# Side-chain preferences of a minibinder against a Cerasicoccaceae PIN domain

Target, from a PIN domain-containing protein of Cerasicoccaceae: MVIVDTGPLAFLLLPGDMTDLAQRAYDKDPAWGSAPIWRSEFRNIVVRYVREGWVSVAAAEQILRAAEDKMHPRQYNIDSNAVLDLAVQTGLSAYQCEYLALAQDLNLPLVTTQNDLVKAAPKLAISLQDYLDGV

Starting binder, 81 residues: GIIEEYKALLKSVEEKALAKVKKNSITARRIRRLAKAGDEELSQLLKEFQSGEIKTEGDARVYAHLVVHRIRDEINEELAQ

Co-folded model of the target and the binder:
């Protein structure tokens, strides 16, 4: 099981140049968990796709359903003090630190596409590419 | 086109999965059935795109993408048994 933010999920479910990378990560370990904020962030990404005219509302609804099917159904409680401590230590946003706090609590890596997350929290976060390379 | 690319991707997914299982096993038969069902769904999507029932290339790509992704998951579940 790995923790993901919305980057790998978006690469997986929204067709693009990075889909192969995300698919390979999913094939390696299909047990993807995430912090509850992932739903709000992913909805925001999909709404942007609709507003840009890249997909219809009907296609967007199917994308959102697929995301719920991929993500582990357990809703984790995120410790507010852990988020605050991580944000102070790393300089990252509270939103980013929710993923880090979950990864830390479960003693699992956060697999992410956000380079600033990996740079600021290298003991908790690994890039999608490095995860596949076996680092 | 786009849907033909996803048909080729599905064929590659099937071939990689079959390489991991005993020839003529129950698992191999189930994988072939899943891949065939996915290919038929992609053929239906092609007809819907050509008829204009699916109006945009973006939608056709998303629908085909989601078909292949779901079938890959189902095949991975068969491999895990």
């Amino acid at each position: 099981m790995v923790i993901v933010d919305t980057g790998p999920l978006a690469f997986l479910l929204l067709p693009g140049d990075m889909t192969d990378l995300a698919q390979r990560a999913y094939d390696k370990d299909p047990a993807w968990g995430s912090a509850p904020i992932w739903r709000s962030e992913f909805r925001n990404i999909v709404v942007r796709y609709v507003r840009e005219g890249w997909v219809s509302v009907a296609a967007a609804e199917q994308i959102l359903r697929a995301a719920e099917d991929k993500m582990h159904p357990r809703q984790y409680n995120i410790d507010s003090n852990a988020v605050l401590d991580l944000a102070v230590q790393t300089g990252l946003s509270a939103y980013q630190c929710e993923y880090l706090a979950l990864a830390q609590d479960l003693n699992l890596p956060l697999v992410t596409t956000q380079n600033d997350l990996v740079k600021a929290a290298p003991k908790l976060a690994i890039s999608l590419q490095d995860y596949l390379d076996g680092v | 086109g786009i849907i033909e690319e996803y048909k080729a991707l599905l064929k590659s997914v099937e071939e990689k999965a079959l390489a991991k299982v005993k020839k003529n096993s129950i698992t191999a038969r189930r994988i072939r059935r899943l891949a065939k069902a996915g290919d038929e769904e992609l053929s239906q999507l092609l007809k819907e795109f050509q008829s204009g029932e699916i109006k945009t290339e973006g939608d056709a790509r998303v629908y085909a993408h989601l078909v292949v992704h779901r079938i890959r998951d189902e095949i991975n579940e068969e491999l895990a048994q």

The site comprised helical target residues, including Leu12, Leu13, Gln23, Asp27, Ala59, Gln62, Ile63 and Lys70, together with loop residues such as Pro15 and Ser56. The binder faced it with its third helix, from Asp59 to Asp73. All structures and binding effects described here were predicted by computation, not measured. Each variant was built on and compared with the baseline, the best design up to that point.

## The Ser56 loop and its neighbors

The first variant, Asp59Ser + Arg61Asp + Tyr63Gln + Arg72Ala, was computed to be strongly unfavorable. It could not be placed reliably on the target. The replaced residues had engaged the target's Ser56, Pro15, Ala59, Gln62, Gln23 and Asp27, so the damage could not be traced to one mutation.

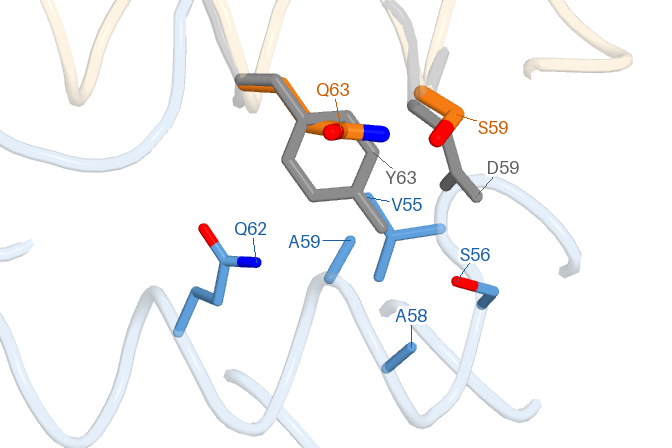
Tyr63Gln and Asp59Ser, laid onto the earlier pose near target Ser56, Ala59 and Gln62, with old side chains gray, new ones orange and target residues blue. In every panel, a dashed line is a polar contact in that particular model; the text counts only contacts that most of the models share.

With Asp59Glu alone, the modelled interface deteriorated sharply, and the binder's position became uncertain. The aspartate had formed hydrogen bonds with target Ser56, including its backbone. Glutamate keeps the charge but adds a methylene group, suggesting that reach mattered here.

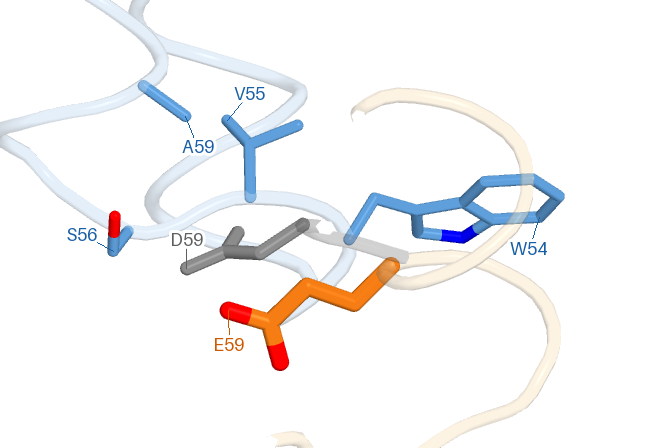
Asp59Glu beside target Val55, Ser56 and Ala59.

Gly58Asp + Arg61Ala + Tyr63Phe + Asn76Tyr was also computed to be highly unfavorable, yielding no dependable complex. It removed the arginine that lay against target Pro15 and the tyrosine's hydroxyl, and enlarged two residues that had only grazed target Trp54 and Asp27. Their separate effects remained unknown.

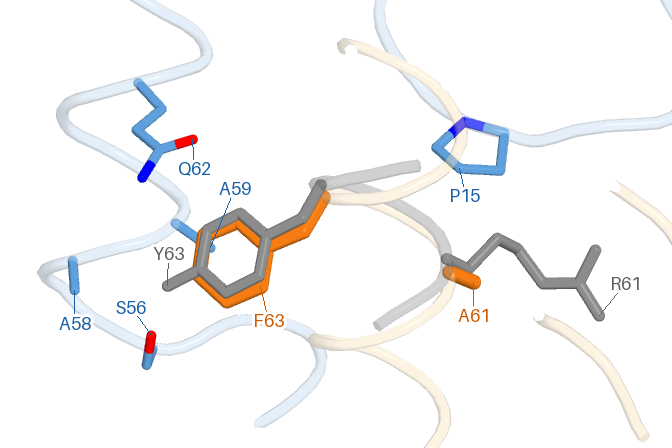
Tyr63Phe and Arg61Ala with target Pro15, Ala59 and Gln62.

## The surface around Leu12 and Gln23

His69Gln improved the modelled interface and became the baseline. The histidine had rested against target Leu12 and Lys70 and hydrogen-bonded to Gln23 and Lys70. Glutamine kept the Leu12 and Gln23 interactions and added a hydrogen bond to the Leu12 backbone, although the Lys70 contacts disappeared and binder His65 lost touch with target Thr19. A flexible amide, able to donate and accept hydrogen bonds, may have fitted these polar groups better than a rigid ring.

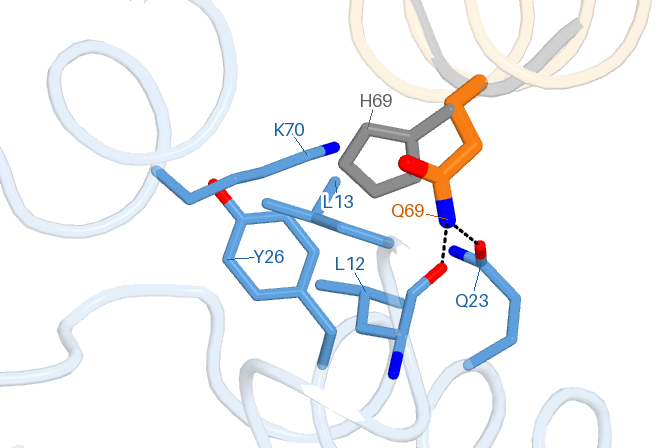
His69Gln among target Leu12, Gln23 and Lys70.

Tyr63Glu + His65Arg + Asp73Glu + Asn76Trp caused a large predicted deterioration, with no trustworthy binding arrangement. In the baseline, binder His65 had hydrogen-bonded to the target's Leu12 backbone and nestled against Leu13 and Pro15, while Asp73 formed a salt bridge with Lys70 and Asn76 a hydrogen bond with Asp27. Any of these might have been disturbed, as might the packing of binder Tyr63.

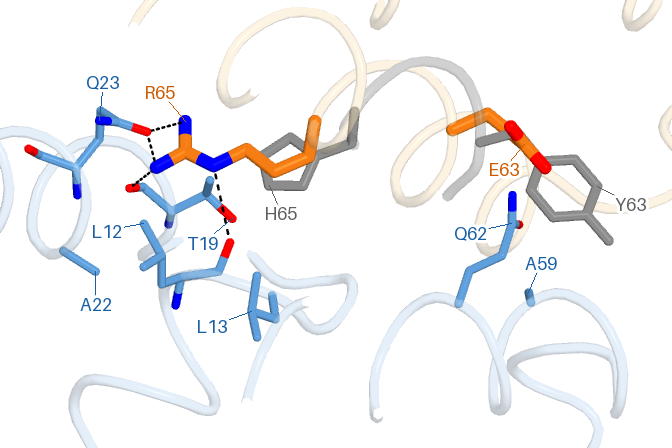
His65Arg and Tyr63Glu with target Leu12, Leu13, Ala59 and Gln62.

The computed result for Tyr63Val + His65Arg + Arg72Gln + Asn76Leu was likewise very unfavorable, and its placement was unresolved. It shared His65Arg with the preceding variant, but both also removed the aromatic ring at binder position 63, so the arginine could not be singled out.

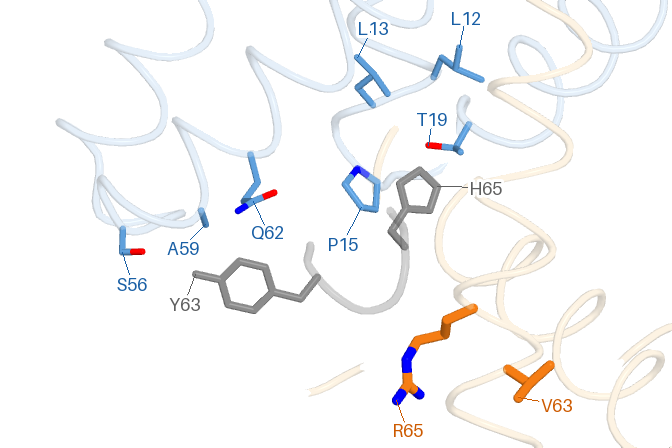
His65Arg and Tyr63Val, laid onto the earlier pose near target Leu13, Pro15, Ala59 and Gln62.

## The Gln62 helix and the adjoining polar surface

Tyr63Trp was computed to be unfavorable. Like the tyrosine, the tryptophan lay against target Ala59 and Gln62, and it also reached target Ala58. The contacts did not explain the decline, but they showed that wider coverage need not improve a prediction.

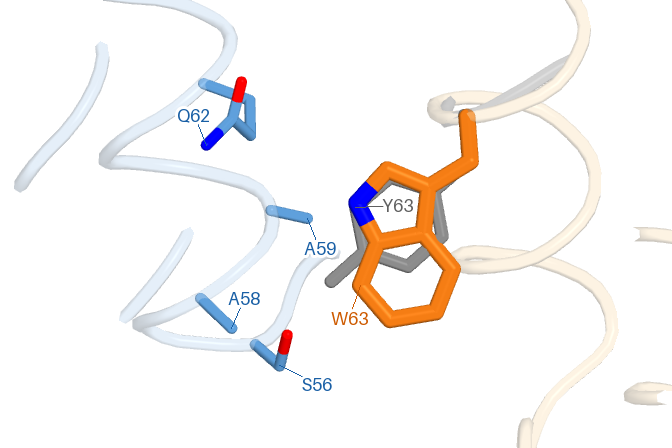
Tyr63Trp against target Ala58, Ala59 and Gln62.

The modelled interface deteriorated greatly with Asp59Ser + His65Tyr + Gln69Lys + Asp73Tyr. No credible complex emerged. All the replaced residues had made polar interactions with the target, and the new lysine, together with the loss of Asp73, may have created repulsion near target Lys70.

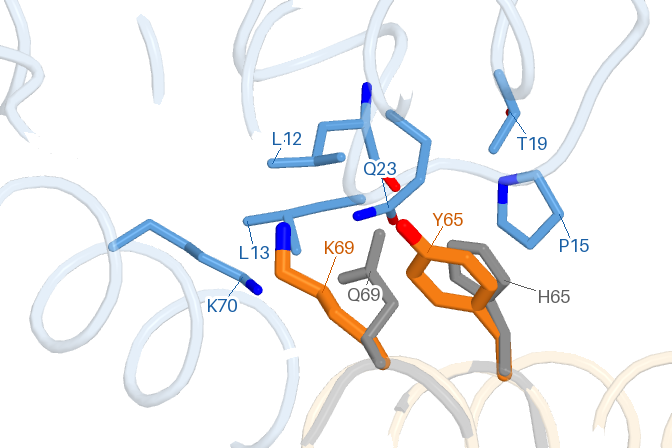
His65Tyr and Gln69Lys, laid onto the earlier pose near target Leu12, Gln23 and Lys70.

Leu66Ile was computed to be favorable and was carried forward. In the baseline, the leucine had leaned on target Gln62, whereas isoleucine met both Gln62 and Ile63. The two are equal in size, so the gain probably came from shape: branching nearer the backbone may have brought nonpolar surface closer to the target helix.

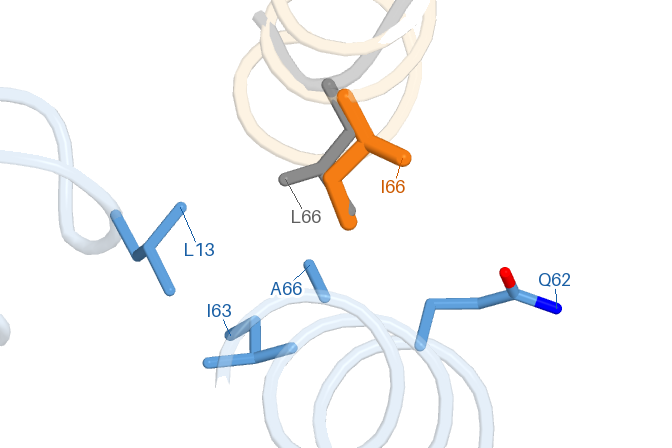
Leu66Ile beside target Gln62, Ile63 and Ala66.

With Gln69Val, the modelled interface deteriorated markedly. In this baseline the glutamine sat against target Leu12 and Lys70 and hydrogen-bonded to Gln23 and, once again, Lys70. Valine, shorter and nonpolar, only brushed these residues. Binder Asp59 also lost its packing against Ser56, and gains elsewhere, at target Pro15, Thr19 and Asp27, evidently did not compensate.

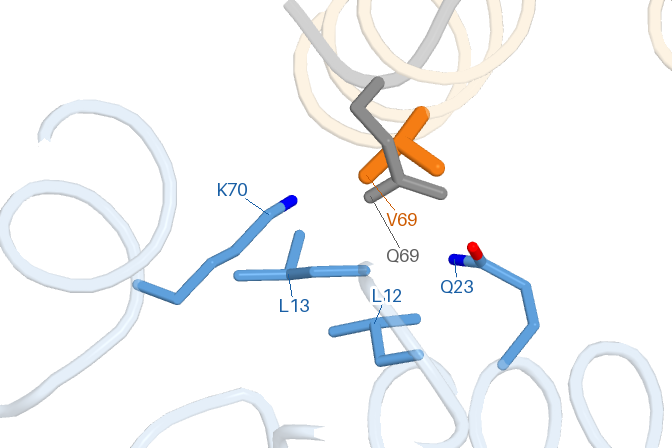
Gln69Val among target Leu12, Gln23 and Lys70.

## The loop contacts at Pro15, Trp54 and Ser56

Arg61Met left the modelled interface essentially unchanged, and the baseline kept its arginine. Both side chains rested on target Pro15. This suggested that the contact relied on the arginine's aliphatic stem rather than its charge.

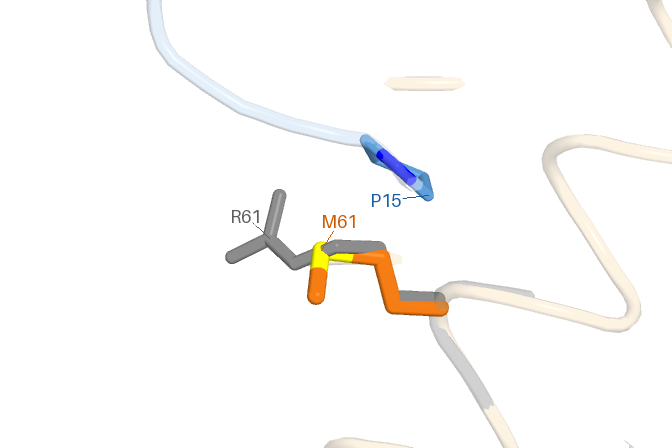
Arg61Met next to target Pro15.

Asp59Glu + Val62Ile + Tyr63Asp + Gln69Lys was computed to be strongly unfavorable and could not be positioned with confidence. It enlarged the valine that fitted against target Ala59 and Ile63, and introduced charges at binder positions 63 and 69. Since Asp59Glu had already been damaging alone, little could be inferred about the other mutations.

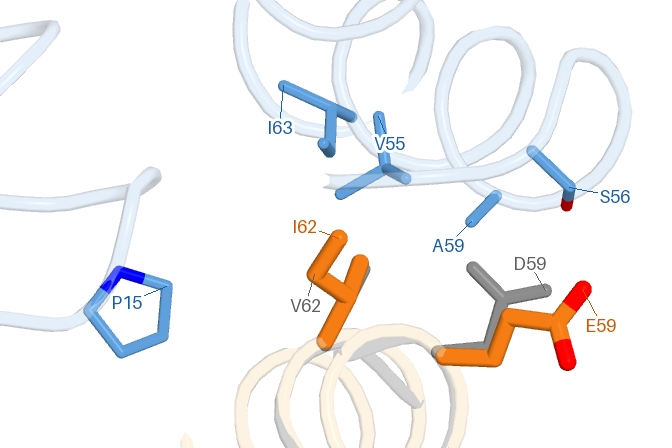
Val62Ile and Asp59Glu, laid onto the earlier pose near target Ser56, Ala59 and Ile63.

Asp59Ser by itself produced a steep deterioration in the modelled interface. The serine lost the interactions with target Ser56 and hydrogen-bonded to the Gly53 backbone instead. Binder Val62 left target Ala59 and Ile63 for Pro15, Tyr49 and Val55, while binder Tyr63 lost Gln62. The aspartate therefore appeared to hold this end of the helix in register.

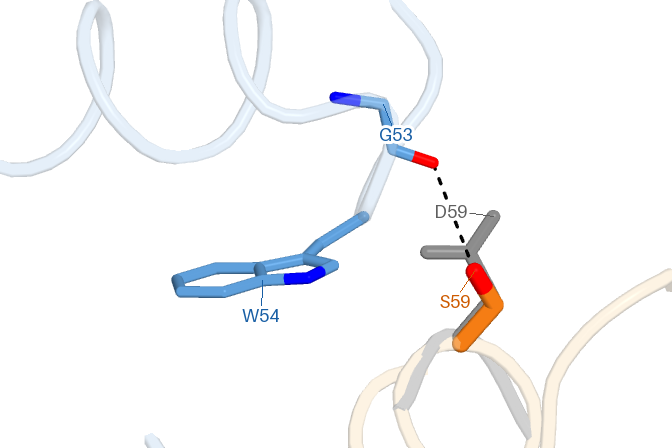
Asp59Ser near target Gly53 and Trp54, with the old binder laid onto the new pose.

Leu9Glu + Glu57Lys + Gly58Ala + Asn76Ser improved the modelled interface, and all four mutations entered the baseline. Binder positions 9, 57 and 76 had no persistent target contact before or after, and the alanine, like the glycine, only skimmed target Trp54. The contacts offered no explanation. Alanine may have stabilized the helix, but no mutation was tested separately.

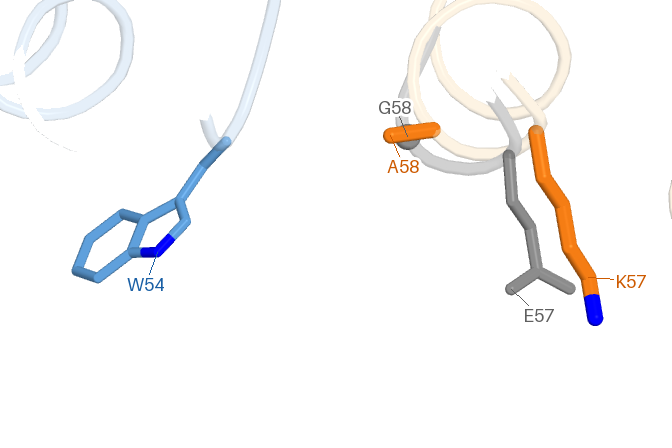
Gly58Ala and Glu57Lys near target Trp54.

## The polar contacts along the binding helix

Lys57Asp + Ala64Ser + Ile66Leu + Gln69Ala was computed to be very unfavorable. Binder positions 57 and 64 stayed clear of the target. Leucine retained target Gln62 and Ile63 but lost Ala66, which isoleucine had reached in this baseline, and the alanine at 69 gave up the hydrogen bonds to Gln23 and Lys70. Both losses agreed with earlier single mutations, although their shares could not be separated.

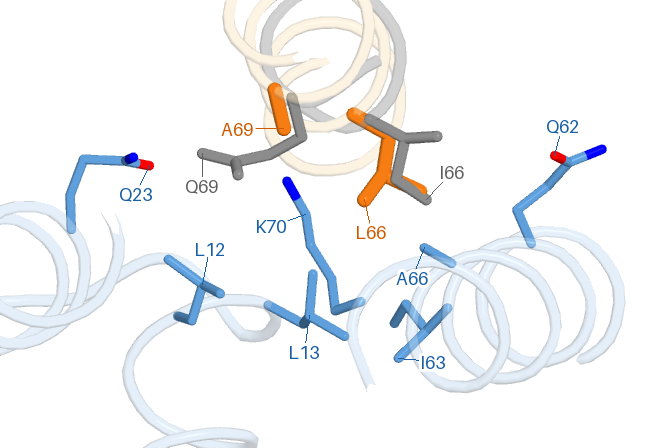
Ile66Leu and Gln69Ala with target Gln23, Gln62, Ile63, Ala66 and Lys70.

When Asp59Glu was tested on this baseline, the modelled interface again deteriorated severely. This time the contacts could be read: glutamate still hydrogen-bonded to target Ser56 but no longer to its backbone, and binder Ile66 lost target Gln62. The longer side chain probably could not reproduce the aspartate's geometry.

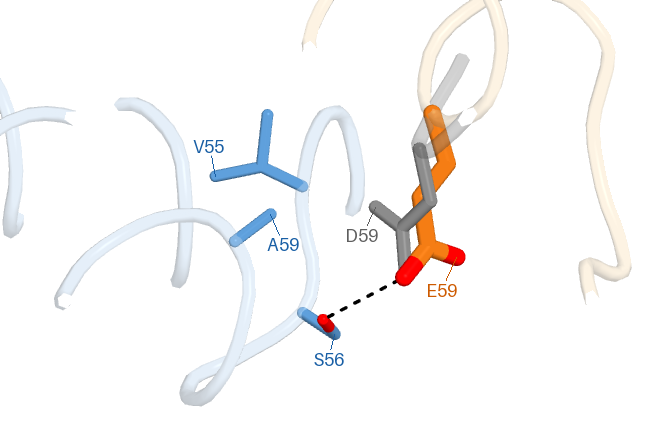
Asp59Glu with target Val55, Ser56 and Ala59.

Arg72Lys carried a large computed penalty. Lysine stayed against target Gln23 and even hydrogen-bonded to it, but the salt bridge to Asp27 was gone. Positive charge alone seemed insufficient, perhaps because the bridge required arginine's longer reach and broad guanidinium group.

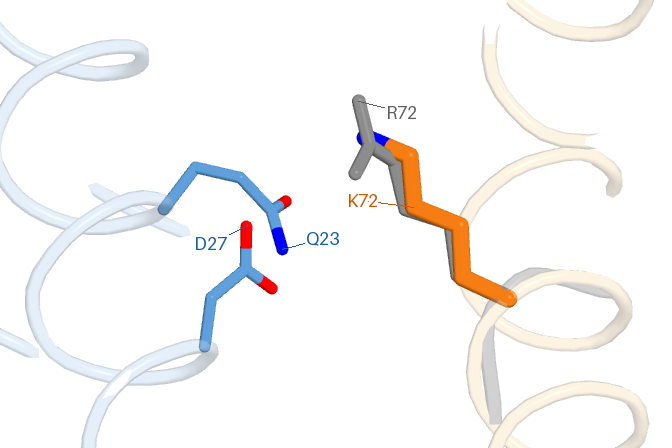
Arg72Lys beside target Gln23 and Asp27.

## What the target wants from a binder

The best design carried Leu9Glu + Glu57Lys + Gly58Ala + Leu66Ile + His69Gln + Asn76Ser. Its interface was predicted with confidence and was computed to be far more favorable than that of the starting binder.

Final binder: GIIEEYKAELKSVEEKALAKVKKNSITARRIRRLAKAGDEELSQLLKEFQSGEIKTKADARVYAHIVVQRIRDEISEELAQ

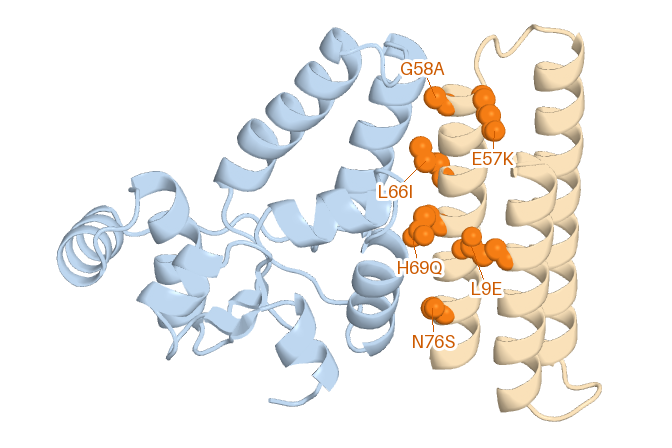
The final complex, with the target pale blue, the binder pale orange and side chains that differ from the start as orange spheres.

The predictions favored precisely fitted polar residues along the binder's third helix: aspartate at 59 for target Ser56 and its backbone, glutamine at 69 for Gln23 and Lys70, and arginine at 72 for Asp27. Between them, they preferred isoleucine to leucine at 66, against target Gln62, Ile63 and Ala66, and tyrosine to tryptophan at 63. Position 61 accepted either arginine or methionine against target Pro15. Binder Val62, His65 and Asp73 completed the interface, but were changed only in combinations, so their individual requirements remained open.

The models argued against lengthening or shortening Asp59, placing a small nonpolar residue at 69, exchanging Arg72 for lysine, and replacing several contact residues at once. At this site, the predictions favored matching the length, shape and hydrogen-bonding geometry of each side chain over merely preserving charge or adding bulk.